Fitting an antibody to a methionine-rich surface

The target, an SCP2 sterol-binding domain-containing protein from Marivivens, poses a problem of mixed chemistry. Its helices offer methionines, leucines and prolines, which suit nonpolar partners, while lysines, an asparagine and backbone polar groups lie close by. A binder has to cover the oily parts without stranding the polar ones away from water.

Target sequence: MTFEDNVAIIRKGTERASLSDTLKFDCGDDGCIVLGPEGVATADAPADCTIRISTDNLSKLLHGKLNPMTGVMMGKLKVSGNPAVAMKLGQLISQSL

Starting antibody Fv: VH: EVQLVESGGGLVQPGGSLRLSCAASGFSFFGTEMHWVRQAPGKGLEWVASINTYFLFPSYADSVKGRFTISADTSKNTAYLQMNSLRAEDTAVYYCARGEAFRIDGYYALIVFAYWGQGTLVTVSS VL: DIQMTQSPSSLSASVGDRVTITCRASQSIGNGLAWYQQKPGKAPKLLIYSADKLESGVPSRFSGSRSGTDFTLTISSLQPEDFATYYCQQSDDDENVFTFGQGTKVEIK

Structure prediction before any mutation:
Amino acid sequence: MTFEDNVAIIRKGTERASLSDTLKFDCGDDGCIVLGPEGVATADAPADCTIRISTDNLSKLLHGKLNPMTGVMMGKLKVSGNPAVAMKLGQLISQSL
Amino acid sequence: EVQLVESGGGLVQPGGSLRLSCAASGFSFFGTEMHWVRQAPGKGLEWVASINTYFLFPSYADSVKGRFTISADTSKNTAYLQMNSLRAEDTAVYYCARGEAFRIDGYYALIVFAYWGQGTLVTVSS
Amino acid sequence: DIQMTQSPSSLSASVGDRVTITCRASQSIGNGLAWYQQKPGKAPKLLIYSADKLESGVPSRFSGSRSGTDFTLTISSLQPEDFATYYCQQSDDDENVFTFGQGTKVEIK
């Protein structure tokens, strides 16, 4: 799974819906994915909620192969900012898979 | 004190629907995982469904997939199980439980059910 | 999916007996197994997590062990309050699914 594969999944999942707040996936050197009112962008910009996660672990998360509770405990992802923004992700992504 | 209280059980005809609720108190709902586990009369435990409150991603046992929907309302600290197309084999006591993760070693985690509600009985009978 | 085969389905024992209950996983799960006790009309109670770690408040007569994919719950000296049904449980982190063994009923002899 590439960074661009993850971007495509997220774009498909947000095709007919938008967030009023901003959610960022910070994949380190691979780049950032920001979801917001104007759709999906690949820029490192400030966001209301940030999920720090590797490209591979983001792919697992989007495909239901990474449990978020154990992922946080094992250091595979870190949630910062307003966590209520992240809670909308399940509804958005279920449409793309 | 962690408390989980199930409600919404009852008698329903085959093909009918029922909605269970699990009201949670005594802990932060965000960052947890809520589960439904059922037990048919005189039988063992069967996991049914879960939902995490990080992203609200659901997961289901094959036996209920497509018929049951788990959801959560974090503003009410409540999880729900919508049960449709009910069958006689769905007759059981339904428990809600909170999943807790434990590090097994540097590479694995285990999710266990340390907190359970009292259960609510669902009877599917004509 | 991972299957958990628990044995025996029931056993009879006397107060003071050493009791062993086994679970076998259909594939490797490391130490990823928990044990529960359930009394009639009550919700299950967590006894052991990570194969051999006692949950807080659980008496030291309970112990757990693993050999490969075989897991054992041992009660070193059975007490009257230990007559119950016992279940093992695993979680599959890659699939977000959870499986219980069939249960072992421990009855008074």
């Amino acid at each position: 799974m590439t960074f661009e594969d993850n971007v495509a999944i997220i774009r498909k999942g947000t095709e007919r819906a938008s967030l009023s707040d901003t959610l960022k996936f910070d994949c380190g050197d691979d780049g950032c994915i920001v979801l917001g009112p104007e759709g999906v962008a690949t820029a490192d910009a400030p966001a209301d909620c940030t999920i720090r996660i590797s490209t591979d672990n983001l792919s697992k998360l989007l495909h239901g192969k990474l449990n978020p509770m154990t992922g946080v405990m094992m250091g595979k992802l870190k949630v910062s900012g307003n966590p209520a923004v992240a809670m909308k992700l399940g509804q958005l992504i279920s449409q793309s898979l | 004190e962690v408390q989980l209280v199930e409600s919404g059980g009852g008698l329903v005809q085959p093909g009918g629907s029922l909605r269970l609720s699990c009201a949670a108190s005594g802990f932060s709902f965000f960052g947890t995982e809520m589960h439904w586990v059922r037990q048919a009369p005189g039988k063992g435990l069967e996991w049914v469904a879960s939902i995490n409150t990080y992203f609200l991603f659901p997961s289901y046992a094959d036996s209920v997939k497509g018929r049951f929907t788990i959801s959560a309302d974090t503003s009410k600290n409540t999880a729900y199980l919508q049960m449709n197309s009910l069958r006689a084999e769905d007759t059981a006591v339904y428990y809600c439980a909170r999943g807790e993760a434990f590090r097994i070693d540097g590479y694995y985690a285990l999710i266990v059910f340390a907190y359970w509600g009292q259960g609510t009985l669902v009877t599917v009978s004509s | 999916d991972i299957q958990m085969t628990q044995s025996p389905s029931s056993l009879s024992a006397s107060v003071g007996d050493r009791v062993t209950i086994t679970c076998r996983a259909s594939q490797s799960i490391g130490n990823g197994l928990a044990w529960y006790q359930q009394k009639p009309g009550k919700a299950p109670k967590l006894l052991i997590y990570s194969a051999d770690k006692l949950e807080s408040g659980v008496p030291s007569r309970f112990s757990g062990s693993r050999s490969g994919t075989d897991f054992t719950l041992t009660i070193s000296s059975l007490q009257p309050e230990d007559f119950a049904t016992y279940y093992c449980q695993q979680s599959d982190d890659d699939e977000n699914v959870f499986t219980f063994g069939q249960g072992t009923k421990v009855e008074i002899k």

Binder residues carry H: for the heavy chain or L: for the light, and target residues have no prefix. Numbering runs sequentially along each chain and follows no antibody scheme. Every structure and binding effect here is computed, with nothing measured. Each candidate is built on, and compared with, the best design so far, called the reference.

Would H:F57Y with H:I111L make the binder hold the target more firmly? No, far less firmly, by prediction. In the reference, H:F57 in CDR-H2 rests against L61, L89 and G90, and H:I111 in CDR-H3 against M69 and T70. The candidate yields no reliable pose, so the effect of the added hydroxyl cannot be separated from that of the shifted branch.

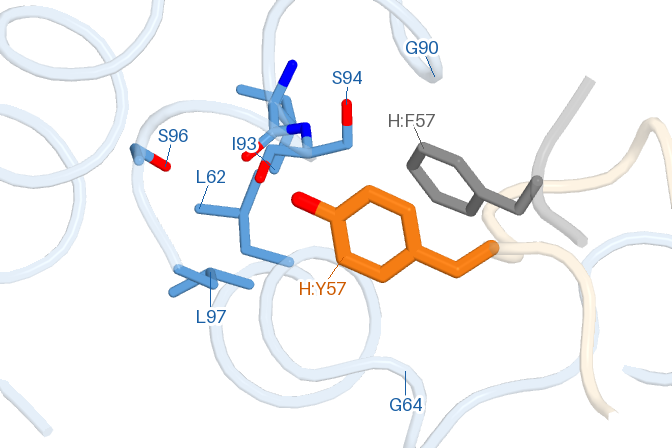
H:F57Y overlaid on the reference pose near L62, G90 and I93, with the old side chain gray, the new one orange and target residues blue. The close-ups each come from a single predicted structure, whose polar contacts are dashed; the text follows the consensus of the predictions, so the two can differ.

What does L:E95T do to predicted target engagement? It probably weakens it. This CDR-L3 glutamate forms a salt bridge with K65, whereas the shorter, neutral threonine only grazes G64 and K65. Losing the charge pair is the likely cost.

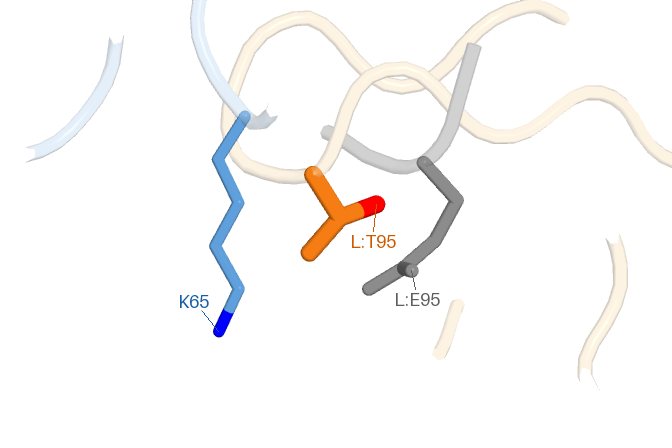
L:E95T beside target K65.

Do H:N52Q, H:T53V, H:F57P and H:R103Y together compromise recognition? Yes, predicted recognition suffers badly. In the reference, H:N52 meets P68, H:T53 brushes M87, H:F57 covers L61 and L89, and H:R103 in CDR-H3 lies along M73 and M74, hydrogen bonding to the M73 backbone. The candidate cannot be placed with confidence. Proline removes an aromatic ring and constrains CDR-H2, making it a suspect, but no edit is isolated.

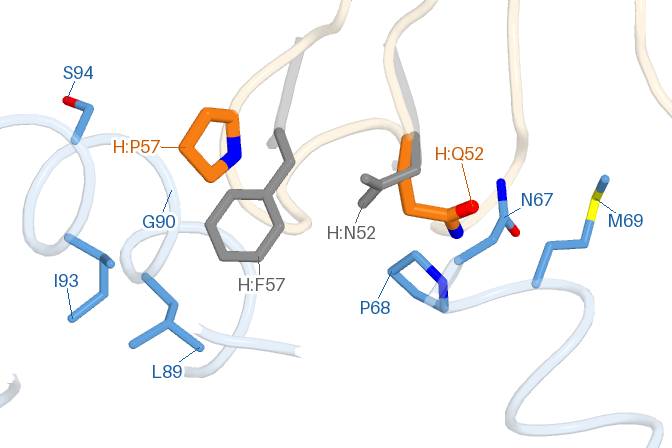
H:F57P and H:N52Q overlaid on the reference pose near P68, M69, L89 and G90.

Assume H:L56F, H:F102Y, H:I111F and L:D93S are introduced: is binding predicted to drop? Yes, steeply. Beforehand, H:L56 sits on M87, H:F102 skims M73, H:I111 meets M69 and T70, and L:D93 hydrogen bonds to T70. The heavy-chain edits all add bulk and may crowd the methionines, though there is no trustworthy pose to check this against.

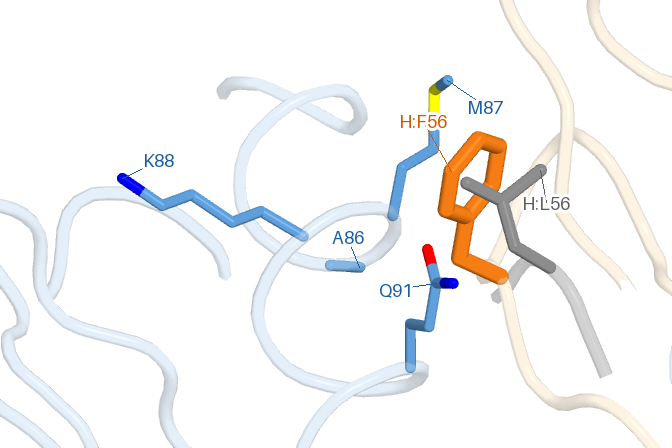
H:L56F with target A86, M87, K88 and Q91.

Is L:D93S alone likely to hurt the interaction? No, it is predicted to stay about the same. Serine at this CDR-L3 position gives up the hydrogen bond to T70 and only brushes K65, N67 and T70. That bond appears dispensable, which points to the heavy-chain edits in the previous candidate. The starting design remains the reference.

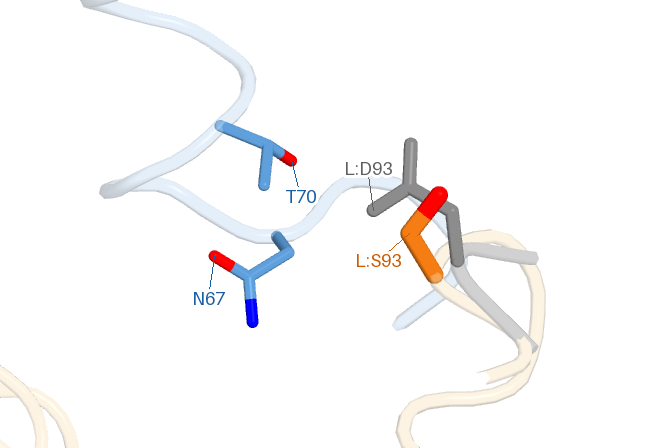
L:D93S beside target N67 and T70.

Would H:E33I give a firmer hold? No, the predicted hold is far weaker. This CDR-H1 glutamate hydrogen bonds to N67 while leaning on M69. Isoleucine could suit a methionine, but its side chain offers nothing to the asparagine's amide. That may be the problem, although no dependable pose emerges to confirm it.

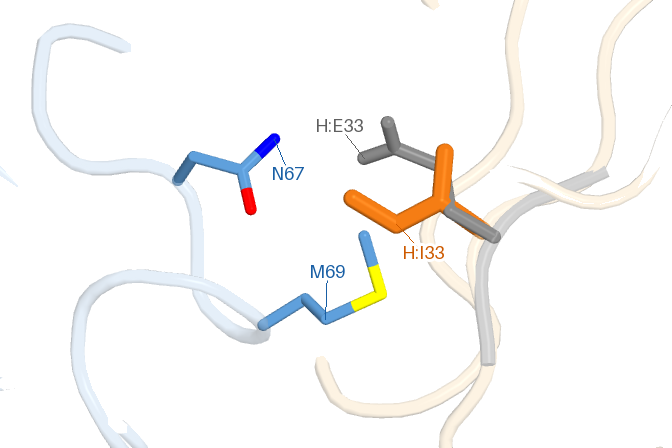
H:E33I overlaid on the reference pose beside N67 and M69.

What follows for engagement from H:F55L with H:L56N? It is predicted to strengthen. In CDR-H2, H:F55 reaches I51, L61, P68, L77, A86 and L89 and shares a backbone hydrogen bond with G90, while leucine keeps only the P68 contact. Next door, asparagine preserves the old packing against M87, adds a hydrogen bond to that residue's backbone, and pairs backbone to backbone with Q91.

The new polar contacts may outweigh the lost packing, or the smaller leucine may let the loop settle more comfortably. Neither edit can take sole credit, and both enter the reference.

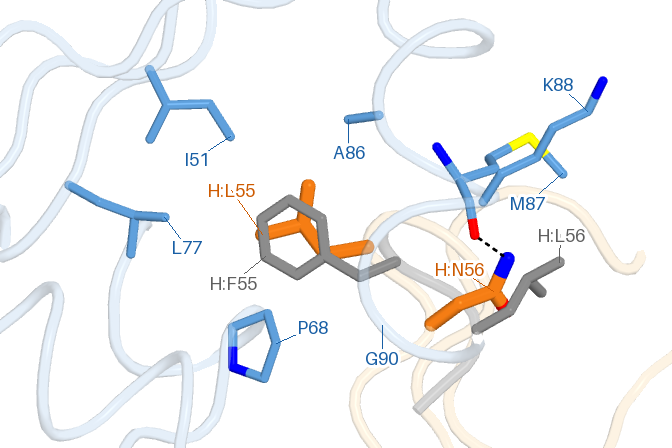
H:F55L and H:L56N among target I51, P68, L77, A86, M87 and G90.

Does H:Y107N compromise recognition? No, predicted recognition is essentially unaffected. Either side chain at this CDR-H3 position hardly reaches M74. Elsewhere, the H:N56 backbone bond to Q91 and the contact of framework residue H:T74 with M87 disappear at little apparent cost. The edit is not kept.

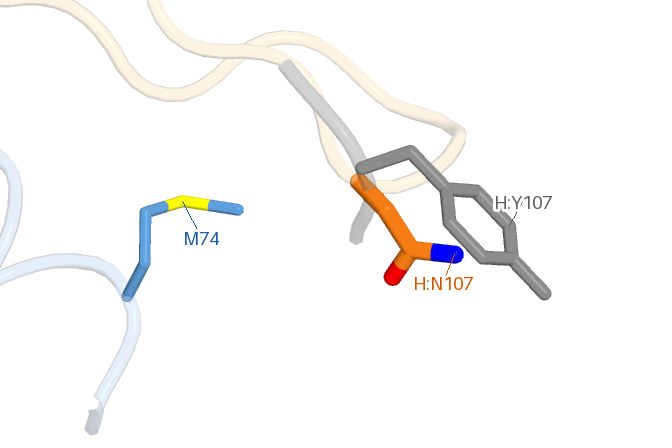
H:Y107N beside target M74.

Suppose H:F57Y is introduced by itself: is binding predicted to drop? No, it is predicted to rise. Phenylalanine in the current reference touches L61, L62, G90 and I93. Tyrosine nestles against L61, G64, L66, P68, L89 and I93, and hydrogen bonds to the backbone at L61, G64, K65 and L66. An oily ring with a polar tip seems well suited to this meeting of helix and loop.

Other contacts shift too. H:L55 gains L89, L:E95 presses against K65 and L:D94 forms a salt bridge with K60, while H:N56 loses Q91, H:P58 loses S94 and H:T74 loses M87. This becomes the reference. The result casts suspicion on H:I111L in the first candidate, although CDR-H2 has also changed since then.

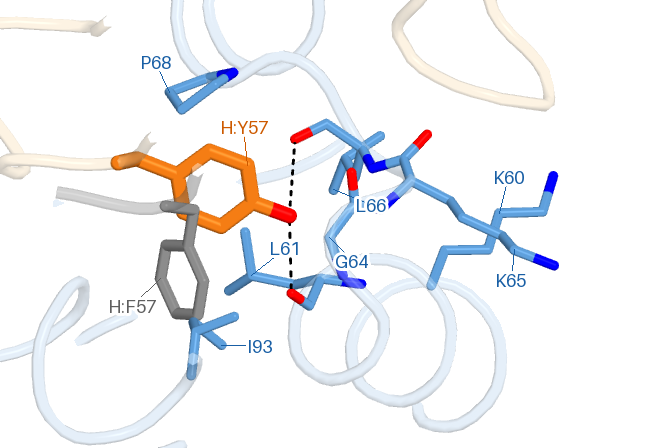
H:F57Y among target L61, G64, K65, L66, P68 and I93.

Would the binder grip more firmly with H:E33S? No, the computed grip is far weaker, and no convincing pose is found. Serine is polar but probably too short to replace glutamate's bond to N67 and contact with M69. Since isoleucine also fares badly, the position seems to need glutamate's reach, its carboxylate, or both.

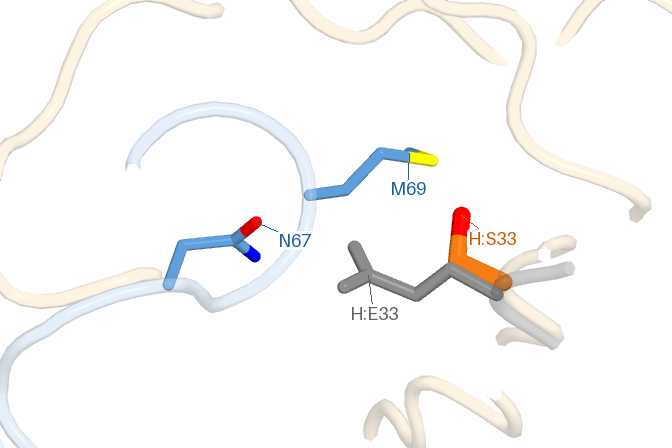
H:E33S overlaid on the reference pose beside N67 and M69.

How does engagement respond to H:I111L with L:N96L? It is predicted to weaken greatly. H:I111 normally sits against M69 and T70, and L:N96 in CDR-L3 lies along K65, L66 and N67, hydrogen bonding to the last. The new contacts cannot be modelled reliably. Every candidate altering H:I111 so far fares badly, but always with other edits present.

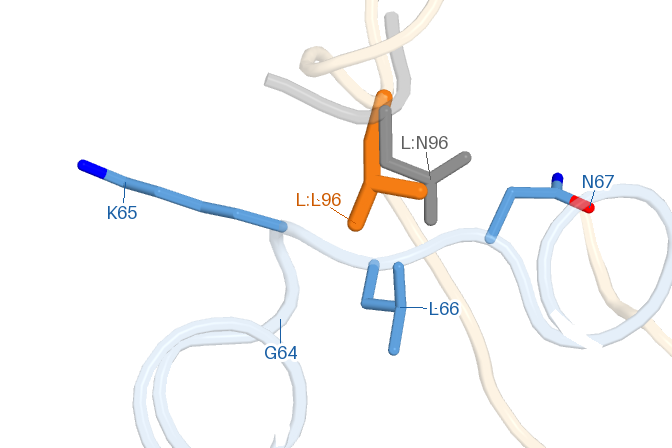
L:N96L overlaid on the reference pose near G64, K65, L66 and N67.

Does H:A109M compromise recognition? Yes, severely, according to the prediction. This CDR-H3 alanine touches T70 and M74. Methionine keeps both and adds M73, but H:R103 loses its packing against M73 and M74. The longer side chain appears to gain its contact by displacing a useful neighbour.

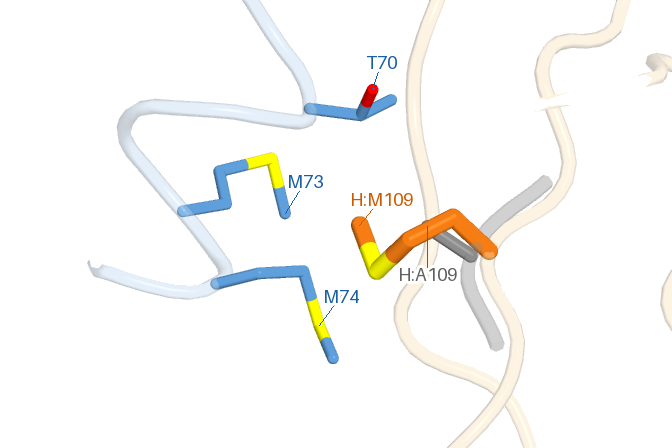
H:A109M with target T70, M73 and M74.

With L:D93E introduced, is binding predicted to drop? No, it is predicted to stay roughly level. In this reference the aspartate only skims K65 and T70, and the longer glutamate does likewise. Together with the serine result, this suggests a tolerant position. Aspartate stays.

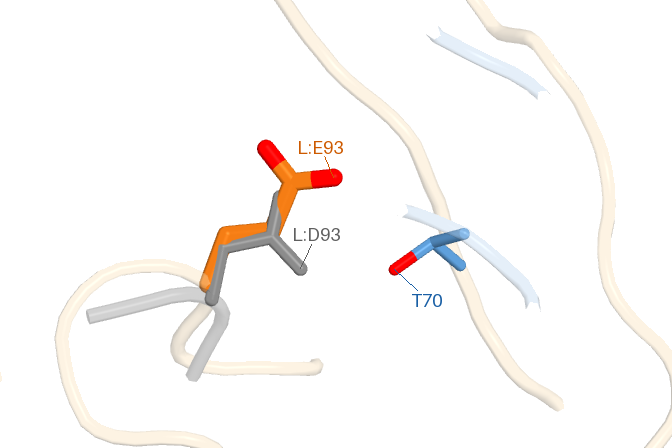
L:D93E beside target T70.

Is H:Y54L likely to hurt the interaction? No, the computed interaction is much the same. The CDR-H2 tyrosine rests on V79 and P83, while leucine makes only glancing contact with those residues, A86 and M87. The salt bridge from L:D94 to K60 also goes. The contacts do not explain why these losses cost so little, and the reference is unchanged.

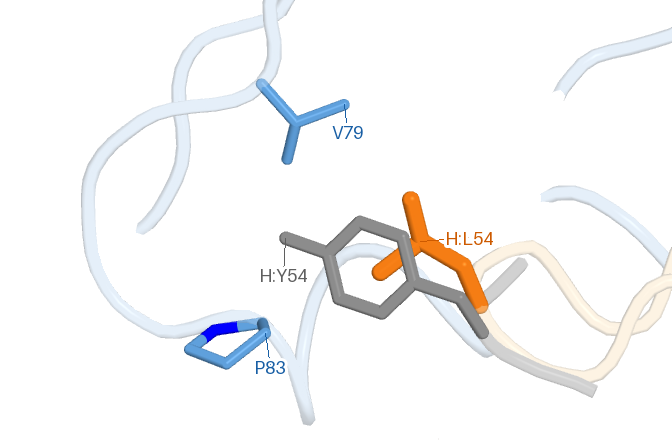
H:Y54L beside target V79 and P83.

Would H:N52Y, H:Y57F, H:A101E and L:F98I be expected to hurt the interaction? Yes, the predicted damage is large. In the reference, H:N52 touches P68, H:Y57 bonds to the target backbone, H:A101 in CDR-H3 sits against M69 and M73, and L:F98 grazes N67. Removing the tyrosine hydroxyl and putting a charge beside methionines both look costly, but with no credible pose the blame cannot be divided.

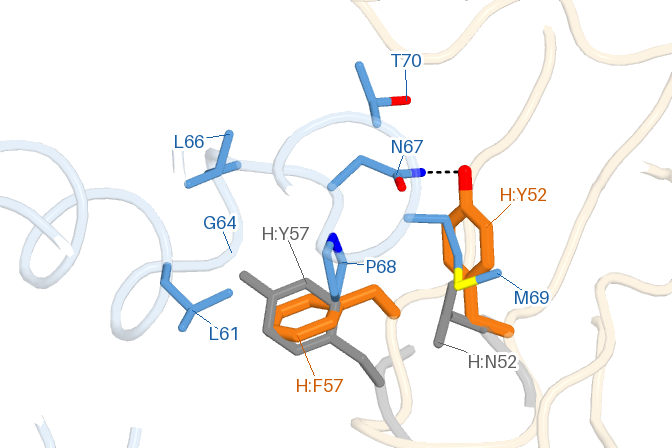
H:Y57F and H:N52Y among target L61, G64, L66, P68 and M69.

Would H:N52F, H:Y107T, H:Y108S and L:N96T give a firmer hold? Yes, the predicted hold is firmer. H:F52 extends the old P68 contact to M69, plausibly because an aromatic ring suits both proline and methionine. H:T107 trades a faint touch on M74 for a backbone hydrogen bond to K76, and H:S108 stays as marginal to M74 as the tyrosine it replaces. L:T96 still lies along K65, L66 and N67, without the hydrogen bond.

Nearby, L:E95 picks up packing and a backbone hydrogen bond with N67, perhaps compensating, and L:D94 meets K65. H:N56 loses its packing on M87, and H:Y57 lets go of G64. The gain belongs to the edits as a group, and all are kept.

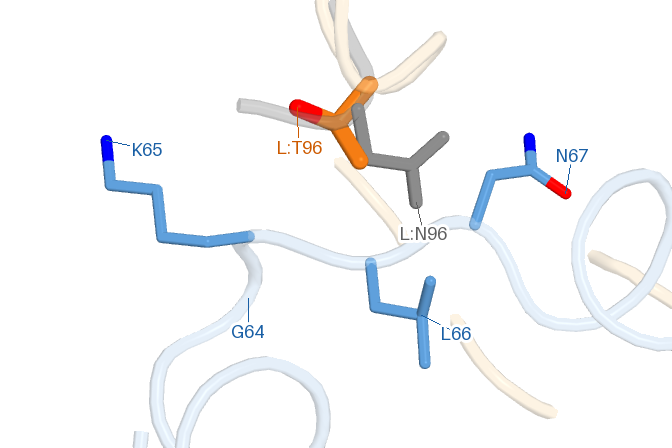
L:N96T with target G64, K65, L66 and N67.

That candidate is the best overall, predicted to bind far better than the start and with a confidently modelled interface. It carries H:N52F, H:F55L, H:L56N, H:F57Y, H:Y107T, H:Y108S and L:N96T.

Final sequence: VH: EVQLVESGGGLVQPGGSLRLSCAASGFSFFGTEMHWVRQAPGKGLEWVASIFTYLNYPSYADSVKGRFTISADTSKNTAYLQMNSLRAEDTAVYYCARGEAFRIDGTSALIVFAYWGQGTLVTVSS VL: DIQMTQSPSSLSASVGDRVTITCRASQSIGNGLAWYQQKPGKAPKLLIYSADKLESGVPSRFSGSRSGTDFTLTISSLQPEDFATYYCQQSDDDETVFTFGQGTKVEIK

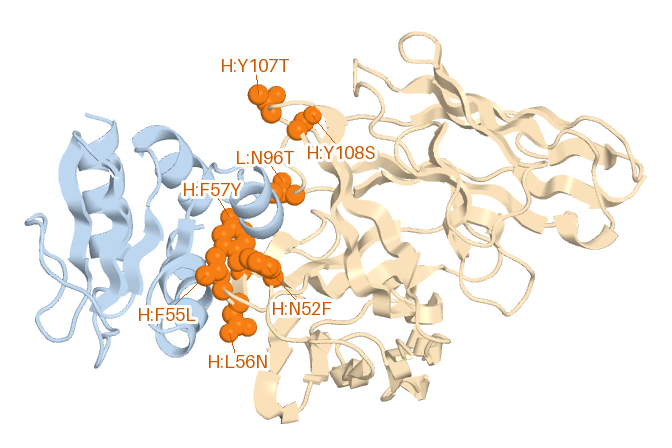
The final complex, with the target pale blue, the binder pale orange and side chains that differ from the start as orange spheres.

The predictions favor nonpolar cover combined with well-placed hydrogen bonds. In CDR-H2, the clearest single gain is tyrosine at H:57, which in the final model touches L61, P68 and I93 and bonds to the L61 backbone. Phenylalanine at H:52 over P68 and M69, leucine at H:55 against P68, V79, A86 and L89, and asparagine at H:56 by the M87 backbone are favored as parts of combined edits.

Around N67 and K65, the predictions favor keeping glutamate at H:33 and L:95. Along the stretch from M69 to M74, they favor a small residue at H:109 that leaves room for H:R103 and, less certainly, alanine at H:101 and isoleucine at H:111. Positions L:93, H:54 and H:107 tolerate the replacements tried. The changes to avoid are shortening or neutralizing those glutamates and adding bulk that pushes a neighbour off the methionines.